Tuning a nanobody against a bacterial ACB domain-containing protein

The target is a bacterial ACB domain-containing protein, and the sequence used here may be a single domain of it.

Target sequence: MSDLQARFDQAQIDVKGLSERPANMTLLRLYALYKQGAEGDAHGDKPGFTDIVGRYKFEAWEGLKGTLQDEAKQKYIDLVEELKSGATT

Starting nanobody: EVQLLESGGGEVQPGGSLRLSCAASGFTLSDYPMSWYRQAPGKQREWVSTIMDSGEIDYAESVKGRFTISRDNAKNTLYLQMSSLRAEDTAVYYCAKHDLSESLLTEKQTFYWGQGTLVTVKP

Predicted starting complex, target first:
């Protein structure tokens, strides 16, 4: 599983080097998969009405409740690879 | 093009009431989080209230129980009903639409703002 973690870490670097900005919903999904992979199920306080972006991010993360951390890491890697190849936006 | 046009400001006595309007064009108002902010002379712009696209509403503590945010989807208009007005409510009031795309890109909350409407509560 150290291989999975290394690939997860590399995907985080790769996503910053994308030539095209991902669509908004894809950005939220990347964030949610990252958080689920790194920290597991959503925890902490949901951002208030003064932080609308933070609320959308937290809700996306909450939507992955029950996804195993290793599963989320693999899904994050897969999504980044799809973005790199142009298979998705 | 997104446009927000506030109206309804004016002078009022303490304890009085006003209703602010924000006419929106270039987008469907009910599809987005919409907010009221205000800025008193010499102070930072401060949050007053938000209505989420879901219809969830919250208010700053300083205005709870006195101000009511609402919207009229048929008129594409946001409202702020203000009552029991106090001197500290004197400010320019702004309607704001959140820009999710830019906010995600910059990691900084970005809004489209109206021109503002002045509310003066007389001493």
């Amino acid at each position: 599983m150290s291989d999975l973690q290394a690939r997860f870490d590399q995907a985080q670097i790769d996503v910053k080097g994308l030539s095209e900005r991902p669509a908004n919903m894809t950005l939220l999904r990347l964030y949610a998969l990252y958080k689920q992979g790194a920290e597991g199920d959503a925890h902490g306080d949901k951002p208030g009405f003064t932080d609308i972006v933070g609320r959308y991010k937290f809700e996306a993360w909450e939507g992955l409740k029950g996804t195993l951390q290793d599963e989320a890491k693999q899904k994050y890697i897969d999504l980044v690879e799809e973005l790199k190849s142009g298979a998705t936006t | 093009e997104v446009q927000l046009l506030e109206s309804g400001g004016g002078e009022v006595q303490p304890g009085g009431s006003l209703r602010l309007s924000c006419a929106a064009s270039g987008f469907t108002l009910s599809d987005y989080p919409m907010s009221w902010y205000r800025q008193a002379p010499g102070k930072q712009r401060e949050w007053v209230s938000t209505i989420m696209d879901s219809g969830e509403i919250d208010y700053a503590e300083s205005v709870k129980g006195r101000f009511t945010i609402s919207r009229d989807n048929a008129k594409n208009t946001l409202y702020l009903q203000m009552s029991s007005l106090r001197a500290e409510d004197t400010a320019v009031y702004y309607c704001a639409k959140h820009d999710l795309s830019e906010s995600l890109l910059t990691e900084k909350q970005t809004f489209y703002w109206g021109q503002g409407t002045l509310v003066t509560v007389k001493p």

The site comprises target residues N24, L27, L28, I52, V53, R55, Y56 and K57 in helices, and R21, F49, T50 and D51 in loops. Numbering runs sequentially along each chain, without an antibody scheme. All structures and binding outcomes here are computed predictions, with no measurements behind them.

Each candidate is built from, and compared with, the parent sequence, meaning the best design so far. Substitutions are always in the nanobody.

The first candidate is D58Y, whose predicted affinity sinks below that of the parent sequence. In CDR2, D58 rests against target F49. The tyrosine variant cannot be placed reliably on the target, so we can only infer that a large ring is hard to fit here.

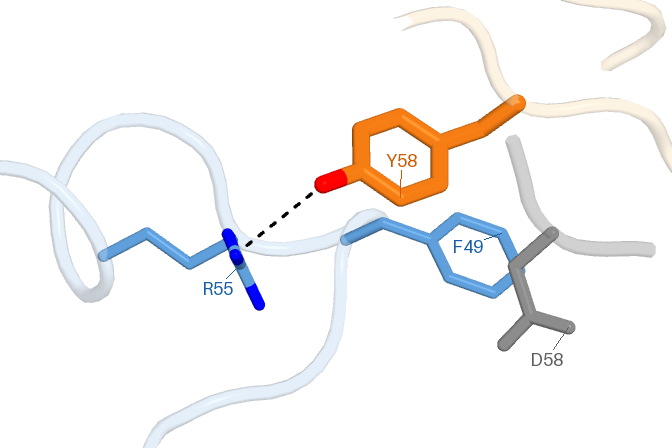
D58Y beside target F49 and R55, with the old side chain in gray, the new one in orange and target residues in blue. Each close-up shows one of several predicted models, with close polar atoms joined by dashes; some don't hold up in repeat predictions, and the text doesn't count them.

The I57K+L105Y variant is expected to bind about as well as the parent sequence. I57 in CDR2 only grazes target F49, while L105 in CDR3 lies against target R21. The new contacts are uncertain, and the pair is not kept.

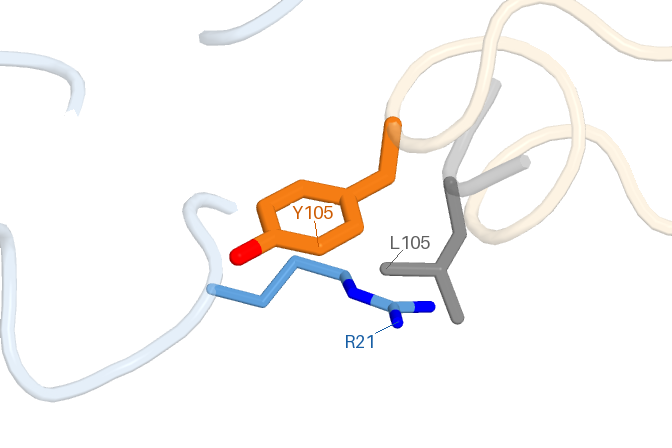
L105Y beside target R21.

Think of D53V as a predicted downgrade to binding. D53 in CDR2 forms a hydrogen bond with target Y56, which a valine side chain cannot do. That loss is a plausible cause, although the variant has no dependable model.

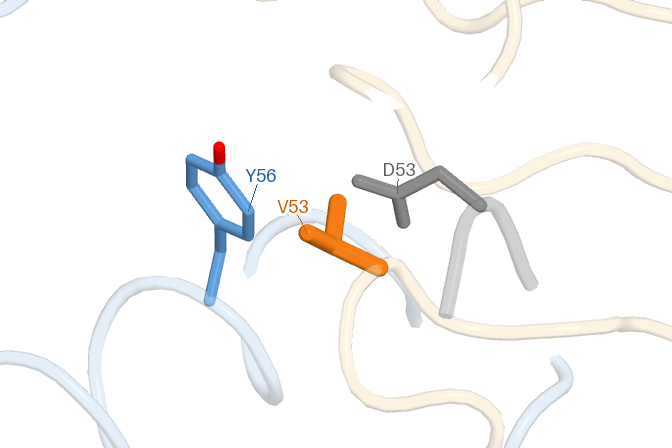
D53V beside target Y56.

Computed scoring places S101G level with the parent sequence. S101 in CDR3 hydrogen-bonds to target N24 and makes a backbone hydrogen bond with target R21. Glycine keeps only the latter, but nanobody M52, D53 and S103 gain packing against target I52, Y56 and V53, respectively. These changes may cancel out, and serine stays.

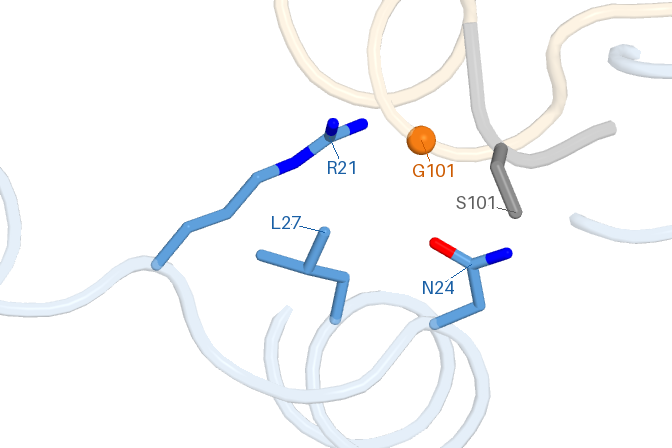
S101G with target R21, N24 and L27.

Judged against the parent sequence, the E56I variant's predicted hold on the target is looser. E56 in CDR2 both touches target F49 and forms a salt bridge with target R55. The variant's placement is unclear, but an uncharged isoleucine cannot supply that bridge.

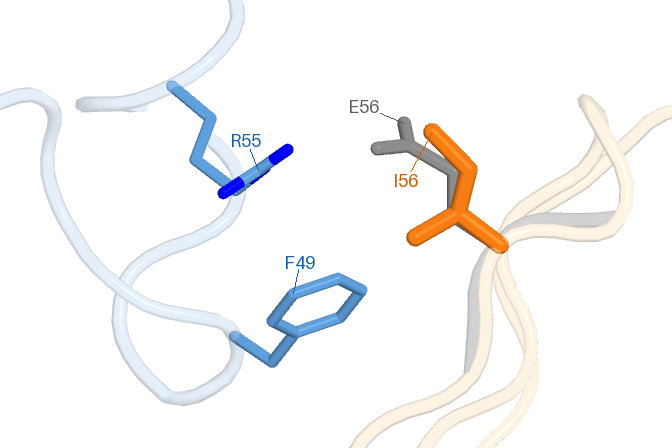
E56I laid onto the parent's pose, with target F49 and R55.

With S35D, modelled affinity falls below that of the parent sequence. S35 in CDR1 just brushes target I52. No trustworthy structure emerges for the variant, though a charge so near a hydrophobic side chain may be costly.

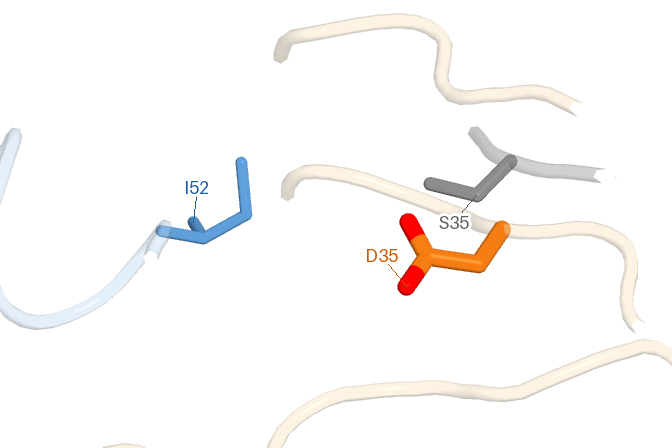
S35D near target I52.

The E56W variant is predicted to bind less avidly than the parent sequence. Tryptophan could in principle stack on target F49, but no convincing arrangement is found. Like isoleucine, it removes the charge that pairs with target R55, which suggests a shared cause.

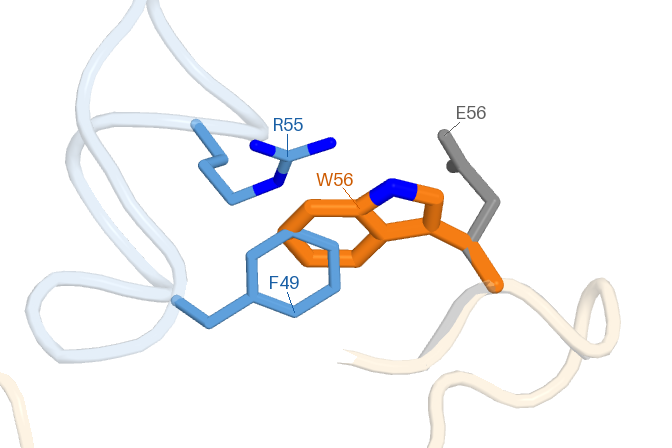
E56W laid onto the parent's pose, with target F49 and R55.

Think of T110H as an upgrade to predicted binding. Neither threonine nor histidine at this CDR3 position makes lasting contact with the target. The gains appear next door, where nanobody Q109 and F111 now press against target I52, and Q109 adds a hydrogen bond to the backbone of target V53. Histidine may therefore act indirectly, by adjusting the loop's shape. T110H joins the parent sequence.

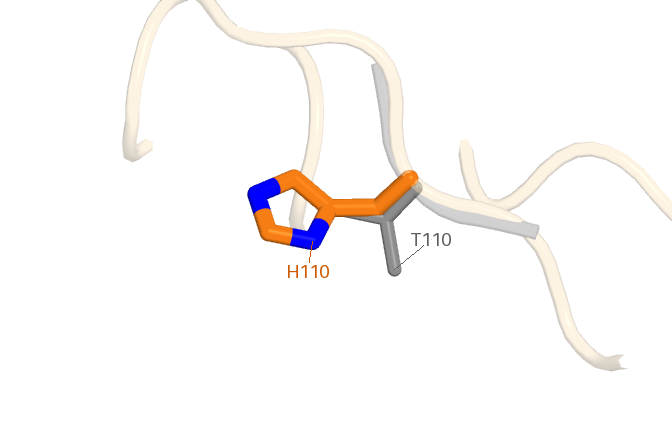
T110H, with no target residue close enough to draw.

Computed scoring puts L100M+L104V far below the parent sequence. In CDR3, L100 lies against target N24 and Y56, and L104 against target N24, L27 and L28. Flexible methionine and shorter valine may fit these helical surfaces poorly, but the variant's structure is uncertain and neither substitution can be blamed alone.

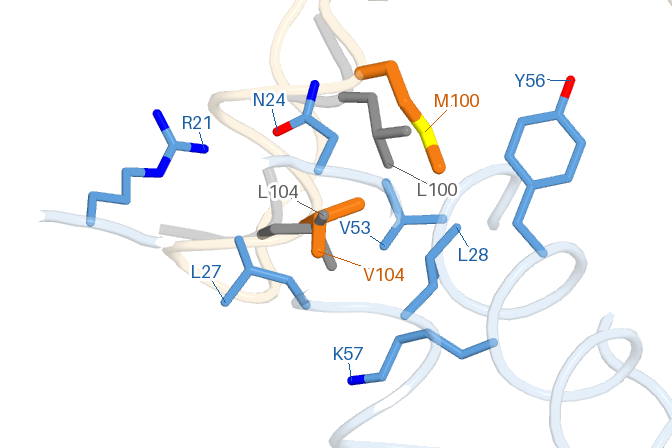
L100M+L104V with target residues including N24, L27, L28 and Y56.

Compared with the parent sequence, H98F+E107G has a firmer modelled hold. In CDR3, H98 contacts only target I52 at this stage, whereas phenylalanine reaches target I52, V53 and Y56. Nanobody E107, salt-bridged to target K57 in the starting design, by now hardly reaches it, and glycine makes no steady contact. Nanobody Q109 loses its bond to the target V53 backbone. Fuller coverage of the hydrophobic patch is a plausible explanation, but the two substitutions are not tested apart. Both are carried forward.

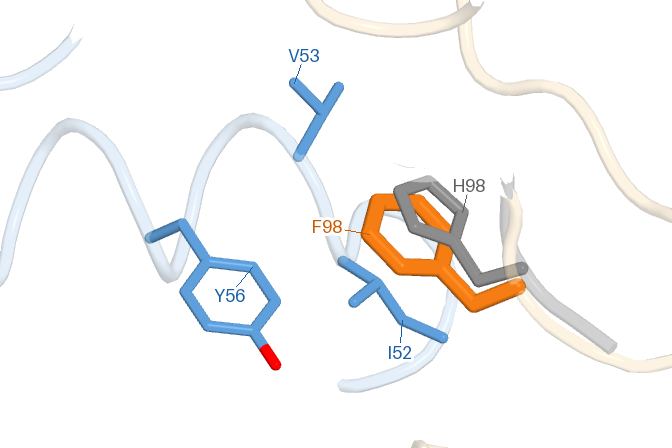
H98F with target I52, V53 and Y56.

The Q109D variant's predicted affinity rises far above that of the parent sequence. Q109 in CDR3 hydrogen-bonds to the backbone of target T50 and I52. Aspartate bonds to the backbone of target I52 and V53, and retains the packing against target D51 and I52. A short carboxylate often suits exposed backbone NH groups near the start of a helix, and that may outweigh the like charge of target D51 close by. Q109D enters the parent sequence.

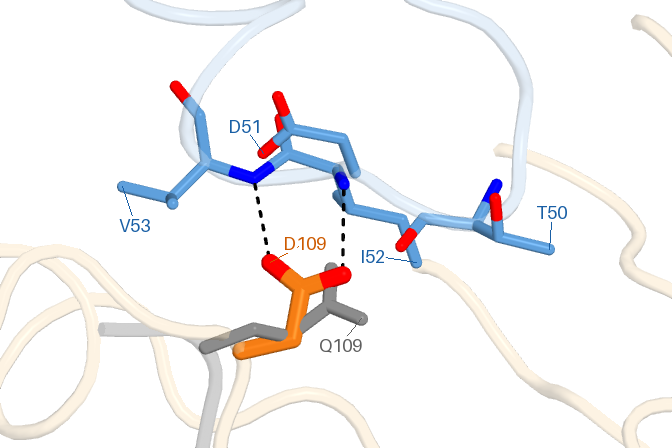
Q109D with target T50, D51, I52 and V53.

Think of P33Q as a large downgrade to predicted binding. P33 in CDR1 nestles against target I52 and Y56. The glutamine variant has no reliable placement, but a long polar side chain is presumably a poor replacement for a compact, rigid ring on this patch.

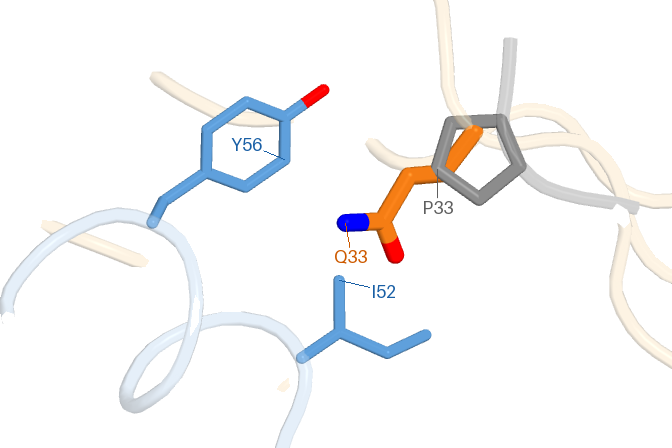
P33Q with target I52 and Y56.

Computed scoring leaves D58W far below the parent sequence. Tryptophan touches target F49 as aspartate does, yet nanobody T50, M52 and E56 all lose their contact with that ring. Together with D58Y, this suggests that bulk here disrupts the group of residues surrounding it.

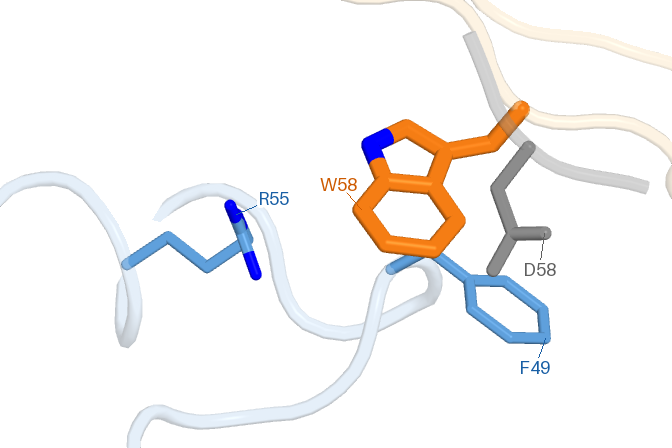
D58W with target F49 and R55.

Judged against the parent sequence, the E56Y variant's modelled hold is much looser. Tyrosine preserves the contact with target F49 but gives up the salt bridge to target R55. Three uncharged replacements have now fared worse, which points to the charge as what matters.

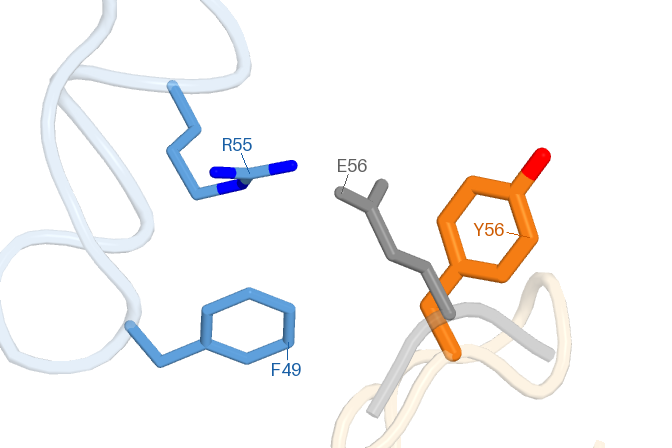
E56Y with target F49 and R55.

With T50L, predicted affinity drops below that of the parent sequence. The nanobody's T50, in CDR2, meets target F49. Leucine keeps that contact and also reaches target I52, but framework residue W47 loses touch with target F49. The added contact apparently does not repay the lost one.

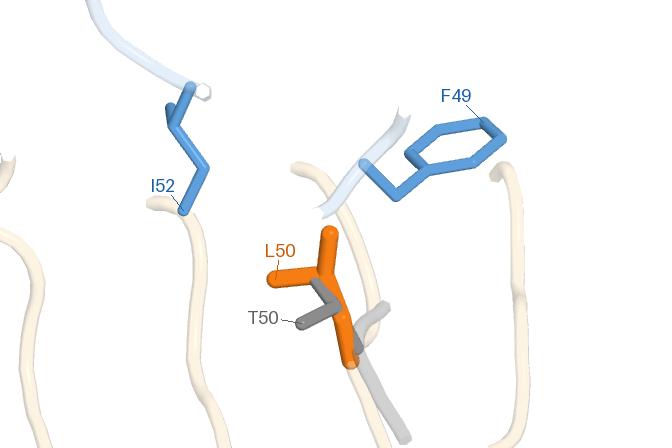
T50L with target F49 and I52.

The F98I+L104A variant is expected to bind far less avidly than the parent sequence. Isoleucine keeps target I52 but gives up target V53 and Y56. Alanine merely skims target N24, where leucine covers target N24, L27, L28 and V53. Nanobody L100 also loses target N24, and S101 loses its hydrogen bonds to target R21 and N24, while nanobody M52 gains contact with target R55. The smaller side chains seem to loosen CDR3 broadly, though their shares cannot be separated.

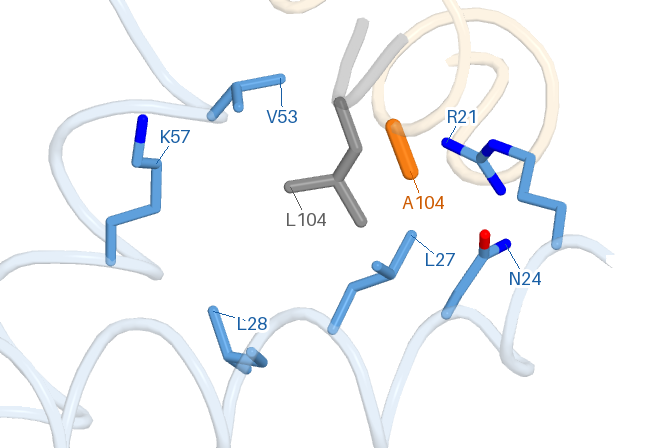
L104A with target residues including N24, L27, L28 and V53.

The best design overall carries H98F+E107G+Q109D+T110H, all in CDR3. It is predicted to bind far better than the starting nanobody, and its interface is modelled with confidence.

Final nanobody: EVQLLESGGGEVQPGGSLRLSCAASGFTLSDYPMSWYRQAPGKQREWVSTIMDSGEIDYAESVKGRFTISRDNAKNTLYLQMSSLRAEDTAVYYCAKFDLSESLLTGKDHFYWGQGTLVTVKP

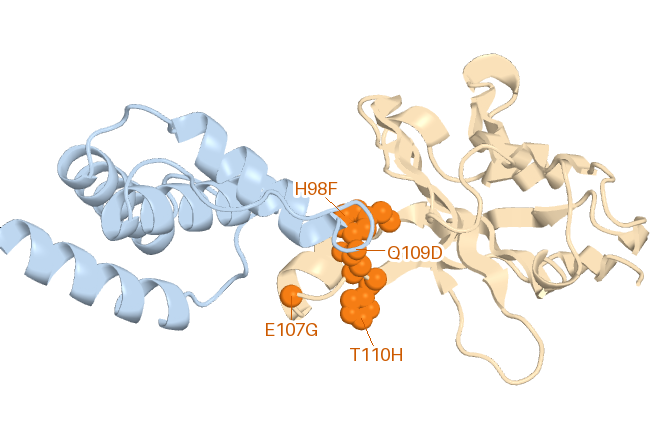
The final complex, with the target in pale blue, the nanobody in pale orange and the side chains that differ from the start as orange spheres.

The predictions favor a binder that covers target I52, V53 and Y56 with well-fitted nonpolar side chains, here P33, F98, L100 and F111, and extends L104 toward target L27 and L28. They favor surrounding target F49 with nanobody W47, T50, M52, E56 and D58. They also favor three acidic nanobody residues with specific partners: D53 for target Y56, E56 for target R55, and D109 for the backbone of target I52 and V53. Histidine at nanobody position 110 appears to help indirectly, and position 101 tolerates glycine.

On the nanobody, the predictions argue against large rings at 58, leucine at 50, glutamine at 33, aspartate at 35, removing the acid at 53 or 56, and paired changes that shrink 104 while altering 98 or 100. An added contact is worth little if it costs the neighboring residues theirs.